# Designing a minibinder for 23S rRNA (Cytidine1920-2'-O)/16S rRNA (Cytidine1409-2'-O)-methyltransferase

Target sequence: MRLDVALVERGFARSRSQAQALIKAGAVSVNGQPIQKSSFVYESDMRLHVAQSDVTQYVSRGGIKLAGALDKLELDVKGLTAIDMGQSTGGFTDCLLQRDVAKVVGVDVGRDQLVQSVRVDPRVVCYEGINGRELPTQALLSHTANSQGFDLAVMDVSFISQTLIIPSLVPLLKKGAHLLSLVKPQFELQPEHIGKNGLVKTNQSYPFVELKIRECLASLGMQVQYYFPSDIEGGDGNKEFFIFARK

Starting binder sequence: DEDDLDEEDFENPGEYHKYMQKKLVRQWFAGVEQGRNIDDLSDEQVEELKEMMREAGMDELLELFERYLRRIR

In silico complex, binder last:
Amino acid sequence: MRLDVALVERGFARSRSQAQALIKAGAVSVNGQPIQKSSFVYESDMRLHVAQSDVTQYVSRGGIKLAGALDKLELDVKGLTAIDMGQSTGGFTDCLLQRDVAKVVGVDVGRDQLVQSVRVDPRVVCYEGINGRELPTQALLSHTANSQGFDLAVMDVSFISQTLIIPSLVPLLKKGAHLLSLVKPQFELQPEHIGKNGLVKTNQSYPFVELKIRECLASLGMQVQYYFPSDIEGGDGNKEFFIFARK
Amino acid sequence: DEDDLDEEDFENPGEYHKYMQKKLVRQWFAGVEQGRNIDDLSDEQVEELKEMMREAGMDELLELFERYLRRIR
Repeated sequence: MRLDVALVERGFARSRSQAQALIKAGAVSVNGQPIQKSSFVYESDMRLHVAQSDVTQYVSRGGIKLAGALDKLELDVKGLTAIDMGQSTGGFTDCLLQRDVAKVVGVDVGRDQLVQSVRVDPRVVCYEGINGRELPTQALLSHTANSQGFDLAVMDVSFISQTLIIPSLVPLLKKGAHLLSLVKPQFELQPEHIGKNGLVKTNQSYPFVELKIRECLASLGMQVQYYFPSDIEGGDGNKEFFIFARK
Repeated sequence: DEDDLDEEDFENPGEYHKYMQKKLVRQWFAGVEQGRNIDDLSDEQVEELKEMMREAGMDELLELFERYLRRIR
């Protein structure tokens, strides 16, 4: 059995992503030896020791990114009804839950990716297999007070420009509500800006990404209040940013 | 680091000038520890930023900037 799978099965991590972060951080020892290879073949007769680590606070690194953004903005989510676009394993949802959000409605193109501990939370509603460009608007709104819309949208999408999703998302927001979105420049730029390693080739591309997203939001009546770097890079090493806009 | 180049790192003054204009344009965007916000530019500052983009040959960015400004002003 892979070590990362074993960590999840034995309750040391809530997801394989957390398990991999634990292993990479040097928190996992097998038979007294630190192991940093997630694919290490674990067998039940081996002694397993897992040291406490901060990397397990959220079910994925996405939670750490959102936590940093919420702290910078001094945004209190307590009691809000939020939509999580690109819910995936649930890092953003988990962060919101730990900050006492009242409800999170998750939307994801994938299926069965949400970590079980998040999925069973009574504050969480999941919509899986959903194309973000064609949202089930009335079904989503039915989870909000008088179908009036969400108090907050958070978004973490990959492999697609968020400008293709934002037009479907903005109508779901109440007047005065906010969008807080993780901007991934590698998915906003034409291929000539991207190196063979998947990294943005030059810092000169970043102004274009910012303006592209700002212009999209402005065309929909949203007011951008902040655009700022995420505290940590994406898993591929690319710089990422948050955009914060008000309806 | 691309942001640490001096004039002597360039074959001619024209290329250094474009580099400096691109550097100045970037200072108005993303992660501004200096508190800059393109939404708060005066008309004079807007025209200055457009000229920096023209001089740097950043035509696609200039077009997008002009389109954005029309939506918010």

All structures and outcomes here are computed, from models assessed where the two proteins meet, and none is measured.

## Helix 1 of the binder

What happens with phenylalanine in place of the binder's Val25? Predicted binding is greatly improved, and this candidate becomes the current lead. Valine has no lasting contact, whereas the ring reaches the target's Gln204 and Pro207. The binder shifts, giving up contacts through Lys22 and Arg26, while its Trp28 settles against the target's Pro207 and Glu210 and hydrogen-bonds to the latter. The gain probably reflects both the ring and the new pose.

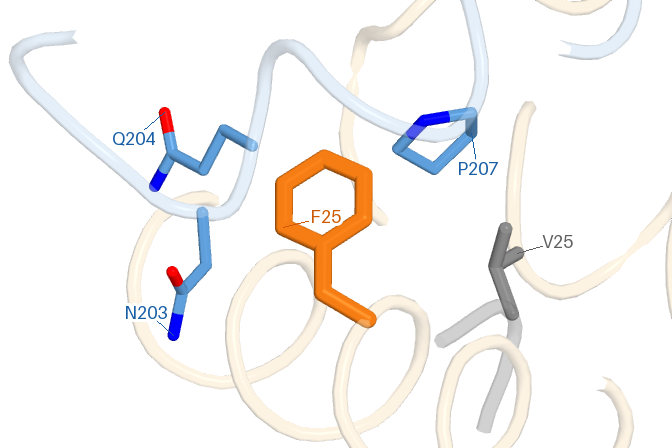
Phenylalanine (orange) in place of Val25 (gray) by the target's Asn203, Gln204 and Pro207 (blue), with the old binder laid onto the new pose. Each close-up shows one of several predicted models, with close polar atoms joined by dashes; the text counts only contacts that most of the models share.

How does isoleucine fare in place of the binder's Trp28? Predicted binding is sharply reduced. Tryptophan covers the target's Pro207, Glu210 and Leu211 and donates a hydrogen bond to Glu210. Isoleucine, smaller and without a side-chain donor, keeps no steady contact. The pose moves, and although the binder's Phe29 takes over Pro207 and Leu211, that apparently cannot compensate.

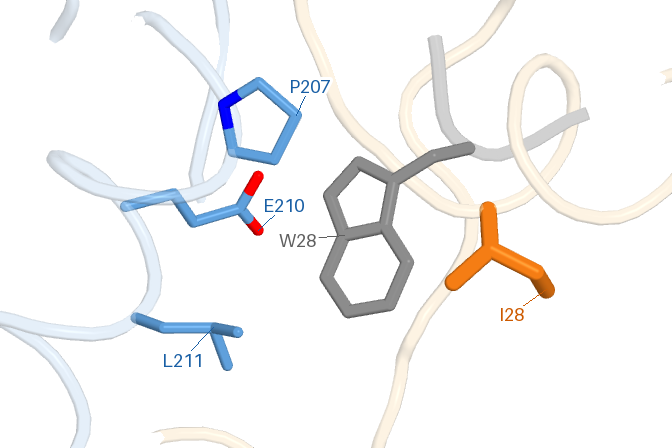
Isoleucine in place of Trp28, with the target's Pro207, Glu210 and Leu211.

## The binder's loop and flanking helices

What comes of tyrosine in place of both Gln21 and Asn37 in the binder? Predicted binding is much reduced. Tyr21 rests on the target's Gln204, which glutamine only grazes. Tyr37, however, loses the hydrogen bonds that asparagine makes to the target's Arg214 and the backbone of Val224 and Gln225. A compact amide suits such exposed strand backbone, so its removal is the likelier cause, though neither substitution is tested alone.

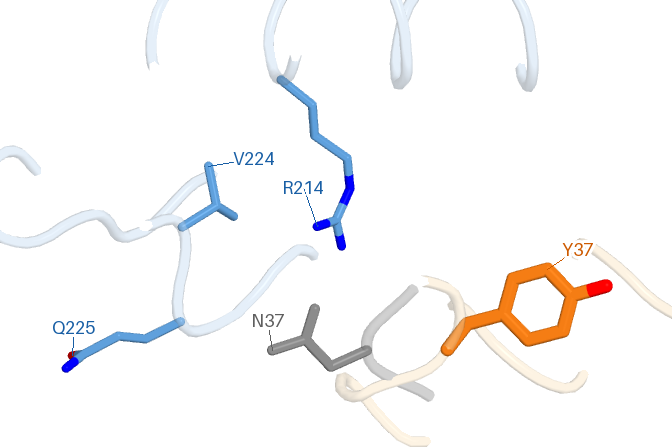
Tyrosine in place of Asn37, with the target's Arg214, Val224 and Gln225.

And leucine in place of the binder's Gln21, with valine in place of Ile38? Predicted binding is again heavily reduced, and no reliable pose emerges. In the current lead, Gln21 just brushes the target's Gln204, and Ile38 lies against its Arg214. Valine may be too short for that contact, but the blame cannot be assigned.

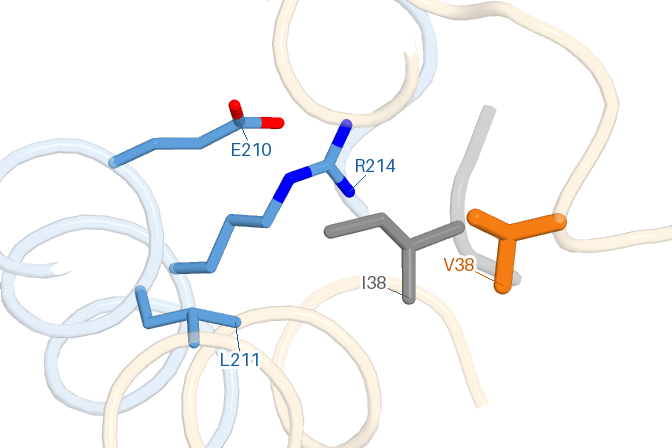
Valine in place of Ile38, laid onto the earlier pose, with the target's Glu210, Leu211 and Arg214.

What does tyrosine do in place of both Ile38 and Leu64 of the binder? It leaves predicted binding greatly reduced. Tyr38 extends beyond the target's Arg214 to Glu210 and Leu211, hydrogen-bonding to Glu210. Tyr64, on helix 3, keeps Leu211 but trades Glu215 for Phe208 and Lys212. Meanwhile the binder's Asn37 loses its bonds to the target's Arg214 and Val224, and Trp28 leaves Leu211. The added bulk seems to disturb contacts worth more than those it brings.

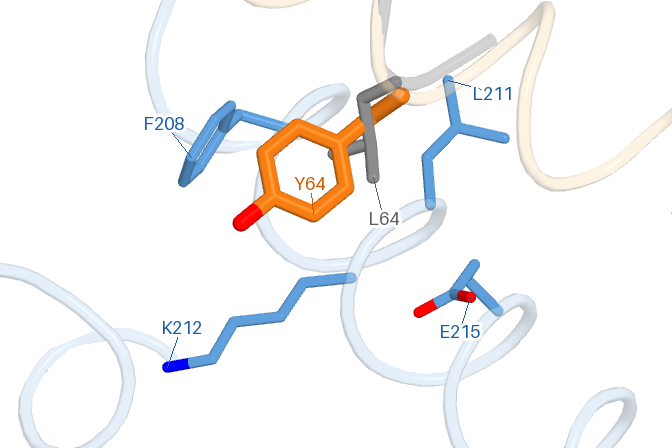
Tyrosine in place of Leu64, with the target's Phe208, Leu211, Lys212 and Glu215.

What about arginine alone in place of the binder's Ile38? Predicted binding is severely reduced, with no dependable placement of the binder. Isoleucine offers a neutral surface to the target's Arg214, whereas arginine would bring a like charge and a longer chain. Together with the valine and tyrosine candidates, this suggests a site particular about size and shape.

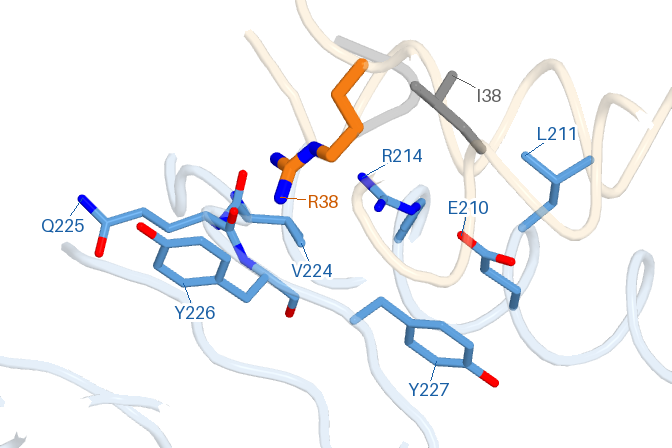
Arginine in place of Ile38, laid onto the earlier pose, with target residues including Glu210, Leu211, Arg214 and Val224 to Tyr227.

## Helix 3 of the binder

How does the binder respond to tyrosine in place of Arg67? Its predicted binding is steeply reduced, and its position on the target becomes uncertain. Arginine lies against the target's Glu215, where a flexible, positive side chain plausibly fits better than a neutral ring. That modest contact does not fully explain so large a loss.

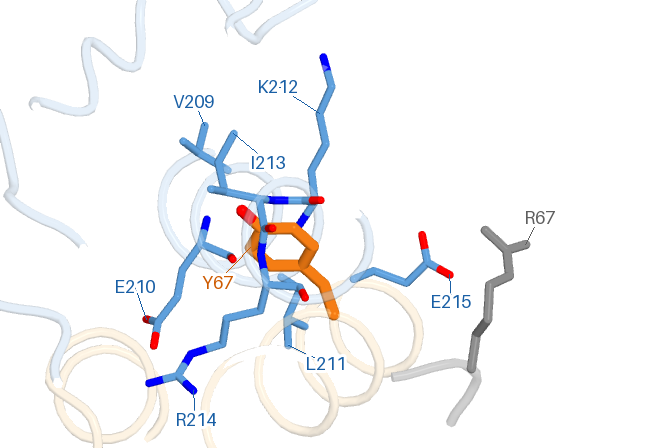
Tyrosine in place of Arg67, laid onto the earlier pose, with the target's Val209 through Glu215.

What follows from aspartate in place of the binder's Glu60? Predicted binding is essentially unchanged, and the current lead stays. Both acids touch the target's Phe208, so the extra length of glutamate appears unnecessary. Nearby, the binder's Leu64 gains contact with Phe208 while its Leu61 loses Leu211.

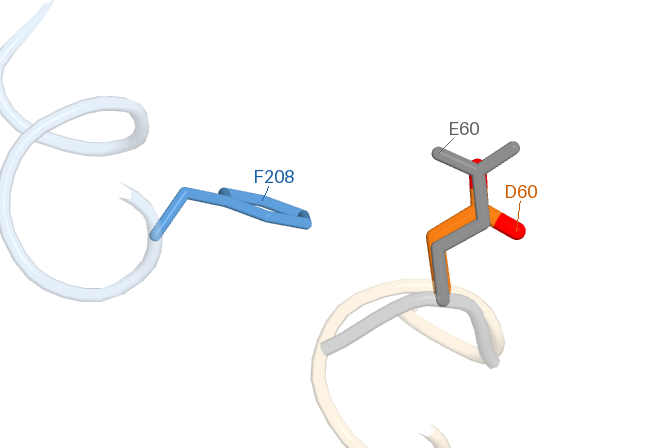
Aspartate in place of Glu60, with the target's Phe208.

What is the effect of phenylalanine in place of the binder's Tyr68? Predicted binding is strongly reduced. The ring still lies on the target's Arg214, Glu215 and Ala218, but without the hydroxyl its hydrogen bond to Arg214 disappears. The binder's Asn37 loses its own bond to that arginine too. The hydroxyl may therefore hold Arg214 where the loop can engage it.

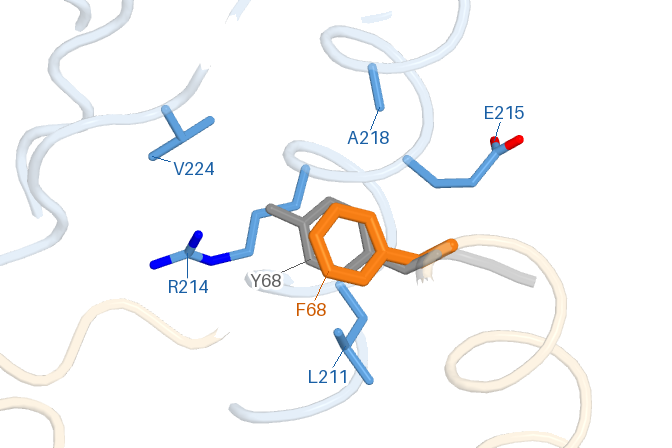
Phenylalanine in place of Tyr68, with the target's Leu211, Arg214, Glu215, Ala218 and Val224.

## Helix 1 and the target's Lys239 region

What results from tyrosine in place of the binder's Phe25 and tryptophan in place of Phe29? Predicted binding stays about level, so neither substitution is kept. Tyr25 retains the target's Gln204 and exchanges Pro207 for Asn203 and Tyr206. Phe29 touches those last two in the current lead, but Trp29 turns to Pro229, Lys239 and Phe241. The binder's Val32 loses Phe241, and Asn37 loses its bond to the target's Gln225 backbone. Gains and losses appear to cancel.

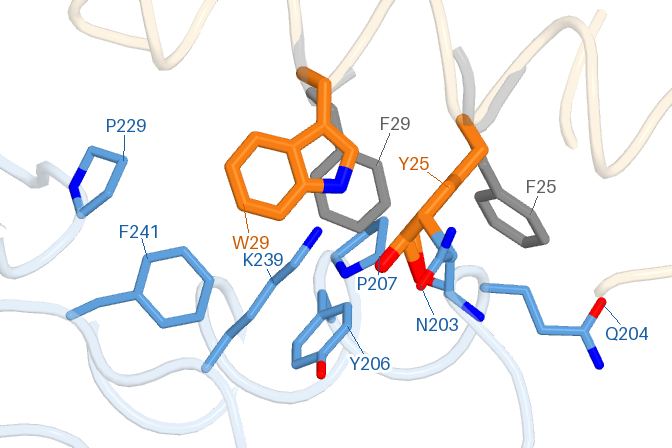
Tyrosine in place of Phe25 and tryptophan in place of Phe29, with target residues including Asn203, Tyr206, Pro229, Lys239 and Phe241.

How does the binder do with asparagine in place of Phe29 and alanine in place of Gln34? Predicted binding is improved, and both substitutions pass into the current lead. Asn29 gives up the ring's contacts with the target's Asn203 and Tyr206 and only skims Lys239. Position 34 has no regular contact before or after. The binder's Glu33, however, gains a salt bridge to Lys239. That charge pair may explain the benefit, though this candidate cannot show which substitution enables it.

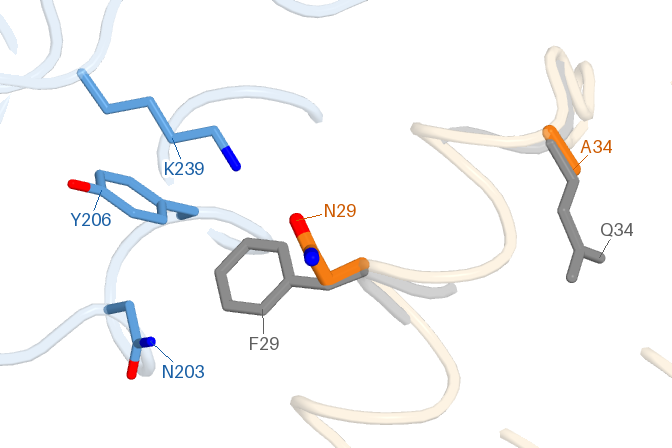
Asparagine in place of Phe29 and alanine in place of Gln34, with the target's Asn203, Tyr206 and Lys239.

## Around the target's Pro207 to Ser219 helix

What happens with glutamine in place of the binder's Arg36 and arginine in place of Leu61? Predicted binding is drastically reduced, and the model finds no convincing pose. Arg36 forms a salt bridge with the target's Glu210, which neutral glutamine cannot reproduce. Leu61 sits on Pro207, Phe208 and Leu211, a nonpolar patch ill suited to a charge. Either substitution could be responsible.

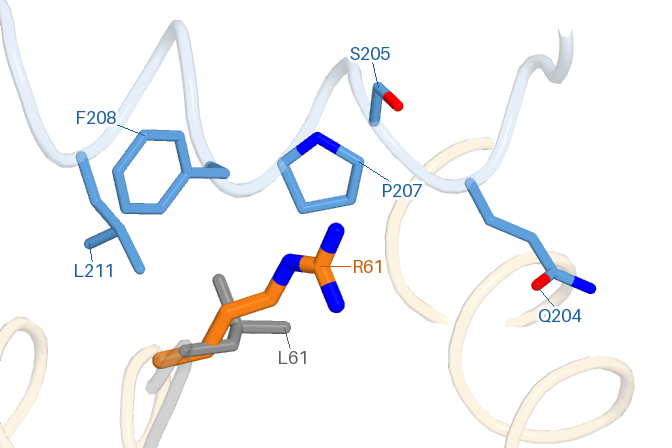
Arginine in place of Leu61, with the target's Gln204, Ser205, Pro207, Phe208 and Leu211.

What about leucine in place of the binder's Glu60 and isoleucine in place of Arg71? There is no clear change in predicted binding, and the current lead stands. Leu60 touches the target's Phe208, as glutamate does. Ile71 keeps Ala218 and Ser219 but loses the salt bridge to Glu215, and the binder's Leu64 slips off Lys212 and Glu215. The bridge may be dispensable, or a nonpolar neighbor for Phe208 may offset its loss.

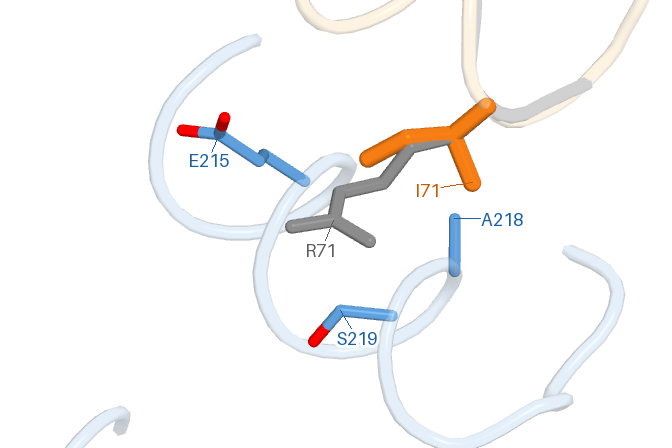
Isoleucine in place of Arg71, with the target's Glu215, Ala218 and Ser219.

How does tryptophan fare in place of the binder's Leu61? Predicted binding is greatly reduced. Tryptophan keeps the target's Pro207 and Phe208 but misses Leu211, as does the binder's Tyr68 now. The aspartate candidate also lost the contact between position 61 and Leu211 without penalty, so that alone is an unlikely explanation. More probably, the large ring keeps helix 3 from seating closely.

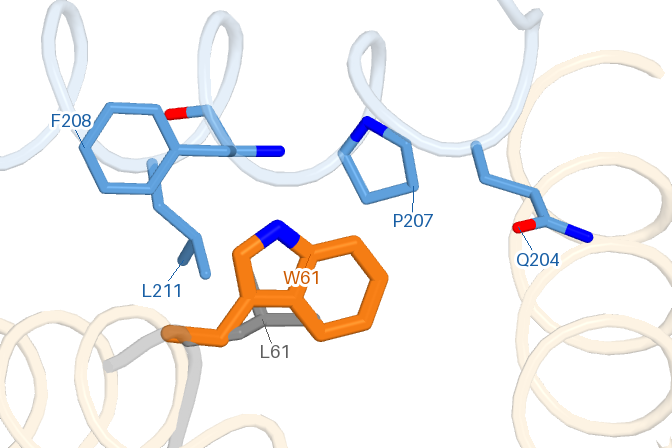
Tryptophan in place of Leu61, with the target's Gln204, Pro207, Phe208 and Leu211.

What comes of glutamate in place of the binder's Pro13 and glutamine in place of Ala34? Predicted binding is effectively unchanged, and neither is adopted. Neither helix 1 position makes sustained contact with the target in either form. Since Gln34 returns at no evident cost, Asn29 looks the likelier source of the earlier gain, although the substitution at position 13 leaves some doubt.

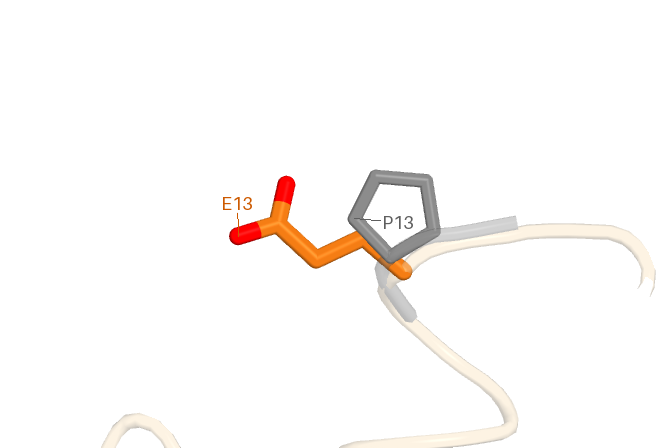
Glutamate in place of Pro13, with no target residue close enough to be drawn.

What does the binder do with valine in place of Phe25 and arginine in place of Phe65? Its predicted binding is sharply reduced, with no trustworthy pose. In the current lead, Phe25 covers the target's Asn203, Gln204 and Tyr206, and Phe65 meets Leu211. Restoring valine undoes an earlier large gain, while arginine would set a charge beside a hydrophobic residue. Both plausibly contribute, but their shares are unknown.

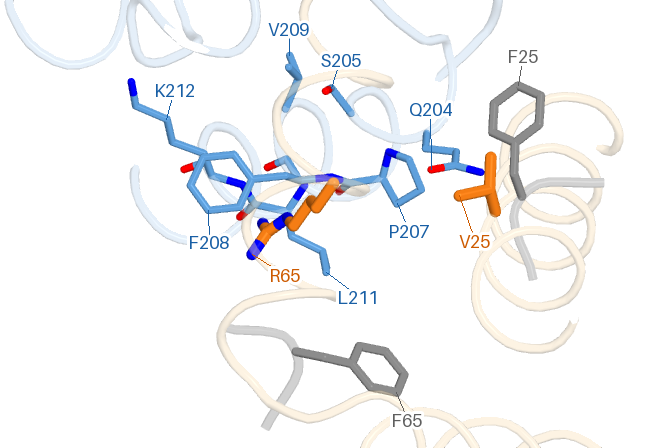
Valine in place of Phe25 and arginine in place of Phe65, laid onto the earlier pose, with target residues including Gln204, Pro207, Phe208 and Leu211.

And tryptophan in place of the binder's Leu61, with isoleucine in place of Leu64? Predicted binding is much reduced. Trp61 stays on the target's Pro207 and Phe208 and adds Ser205, but it and the binder's Tyr68 again lose Leu211. Ile64 keeps leucine's contacts with Phe208, Leu211 and Glu215 and drops Lys212. Tryptophan alone already causes a large loss, so this says little about isoleucine except that it offers no rescue.

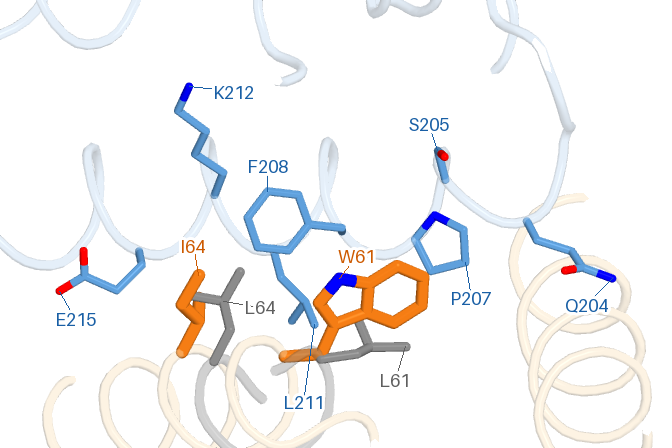
Tryptophan in place of Leu61 and isoleucine in place of Leu64, with target residues including Ser205, Pro207, Phe208, Leu211, Lys212 and Glu215.

## The whole interface

The best design carries phenylalanine in place of Val25, asparagine in place of Phe29 and alanine in place of Gln34. Its predicted binding is greatly improved over the start, and its interface is modelled with confidence.

Final binder sequence: DEDDLDEEDFENPGEYHKYMQKKLFRQWNAGVEAGRNIDDLSDEQVEELKEMMREAGMDELLELFERYLRRIR

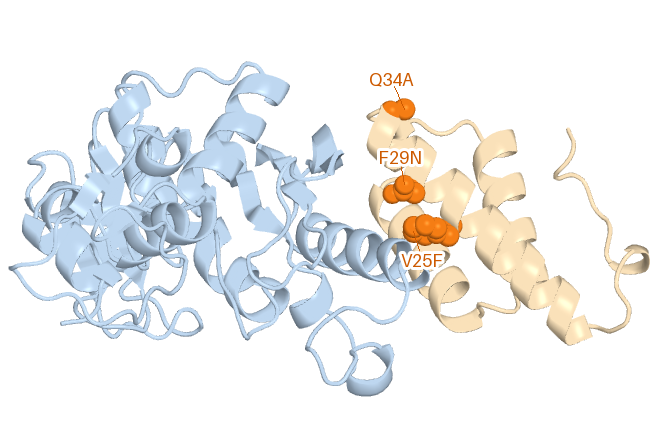
The final complex, with the target pale blue, the binder pale orange and the side chains that differ from the start as orange spheres.

On binder helix 1, the predictions favor an aromatic ring at position 25 against the target's Asn203, Gln204 and Tyr206, and tryptophan at 28 to cover Pro207 and Leu211 while bonding to Glu210. The best design also rests Val32 on the target's Tyr227, Pro229 and Phe241, and pairs Glu33 with Lys239 alongside a small polar residue at 29.

In the loop, they favor asparagine at 37 for the target's strand backbone and isoleucine at 38 beside Arg214, with binder Arg36 and Asp39 complementing the charges of Glu210 and Arg214. On helix 3, they favor leucines at 61 and 64 and phenylalanine at 65 around the target's Leu211, arginine at 67 by Glu215, and tyrosine at 68 with its hydroxyl on Arg214. Support for positions 36, 37, 64 and 65 comes from paired substitutions, and Val32 and Asp39 are never varied.

Binder positions 13, 34, 60 and 71 appear more forgiving. The predictions argue against extra bulk at 38 or 61, positive charge near the target's Arg214 or its nonpolar patch, and added contacts that cost the hydrogen bonds of the binder's Trp28, Asn37 or Tyr68.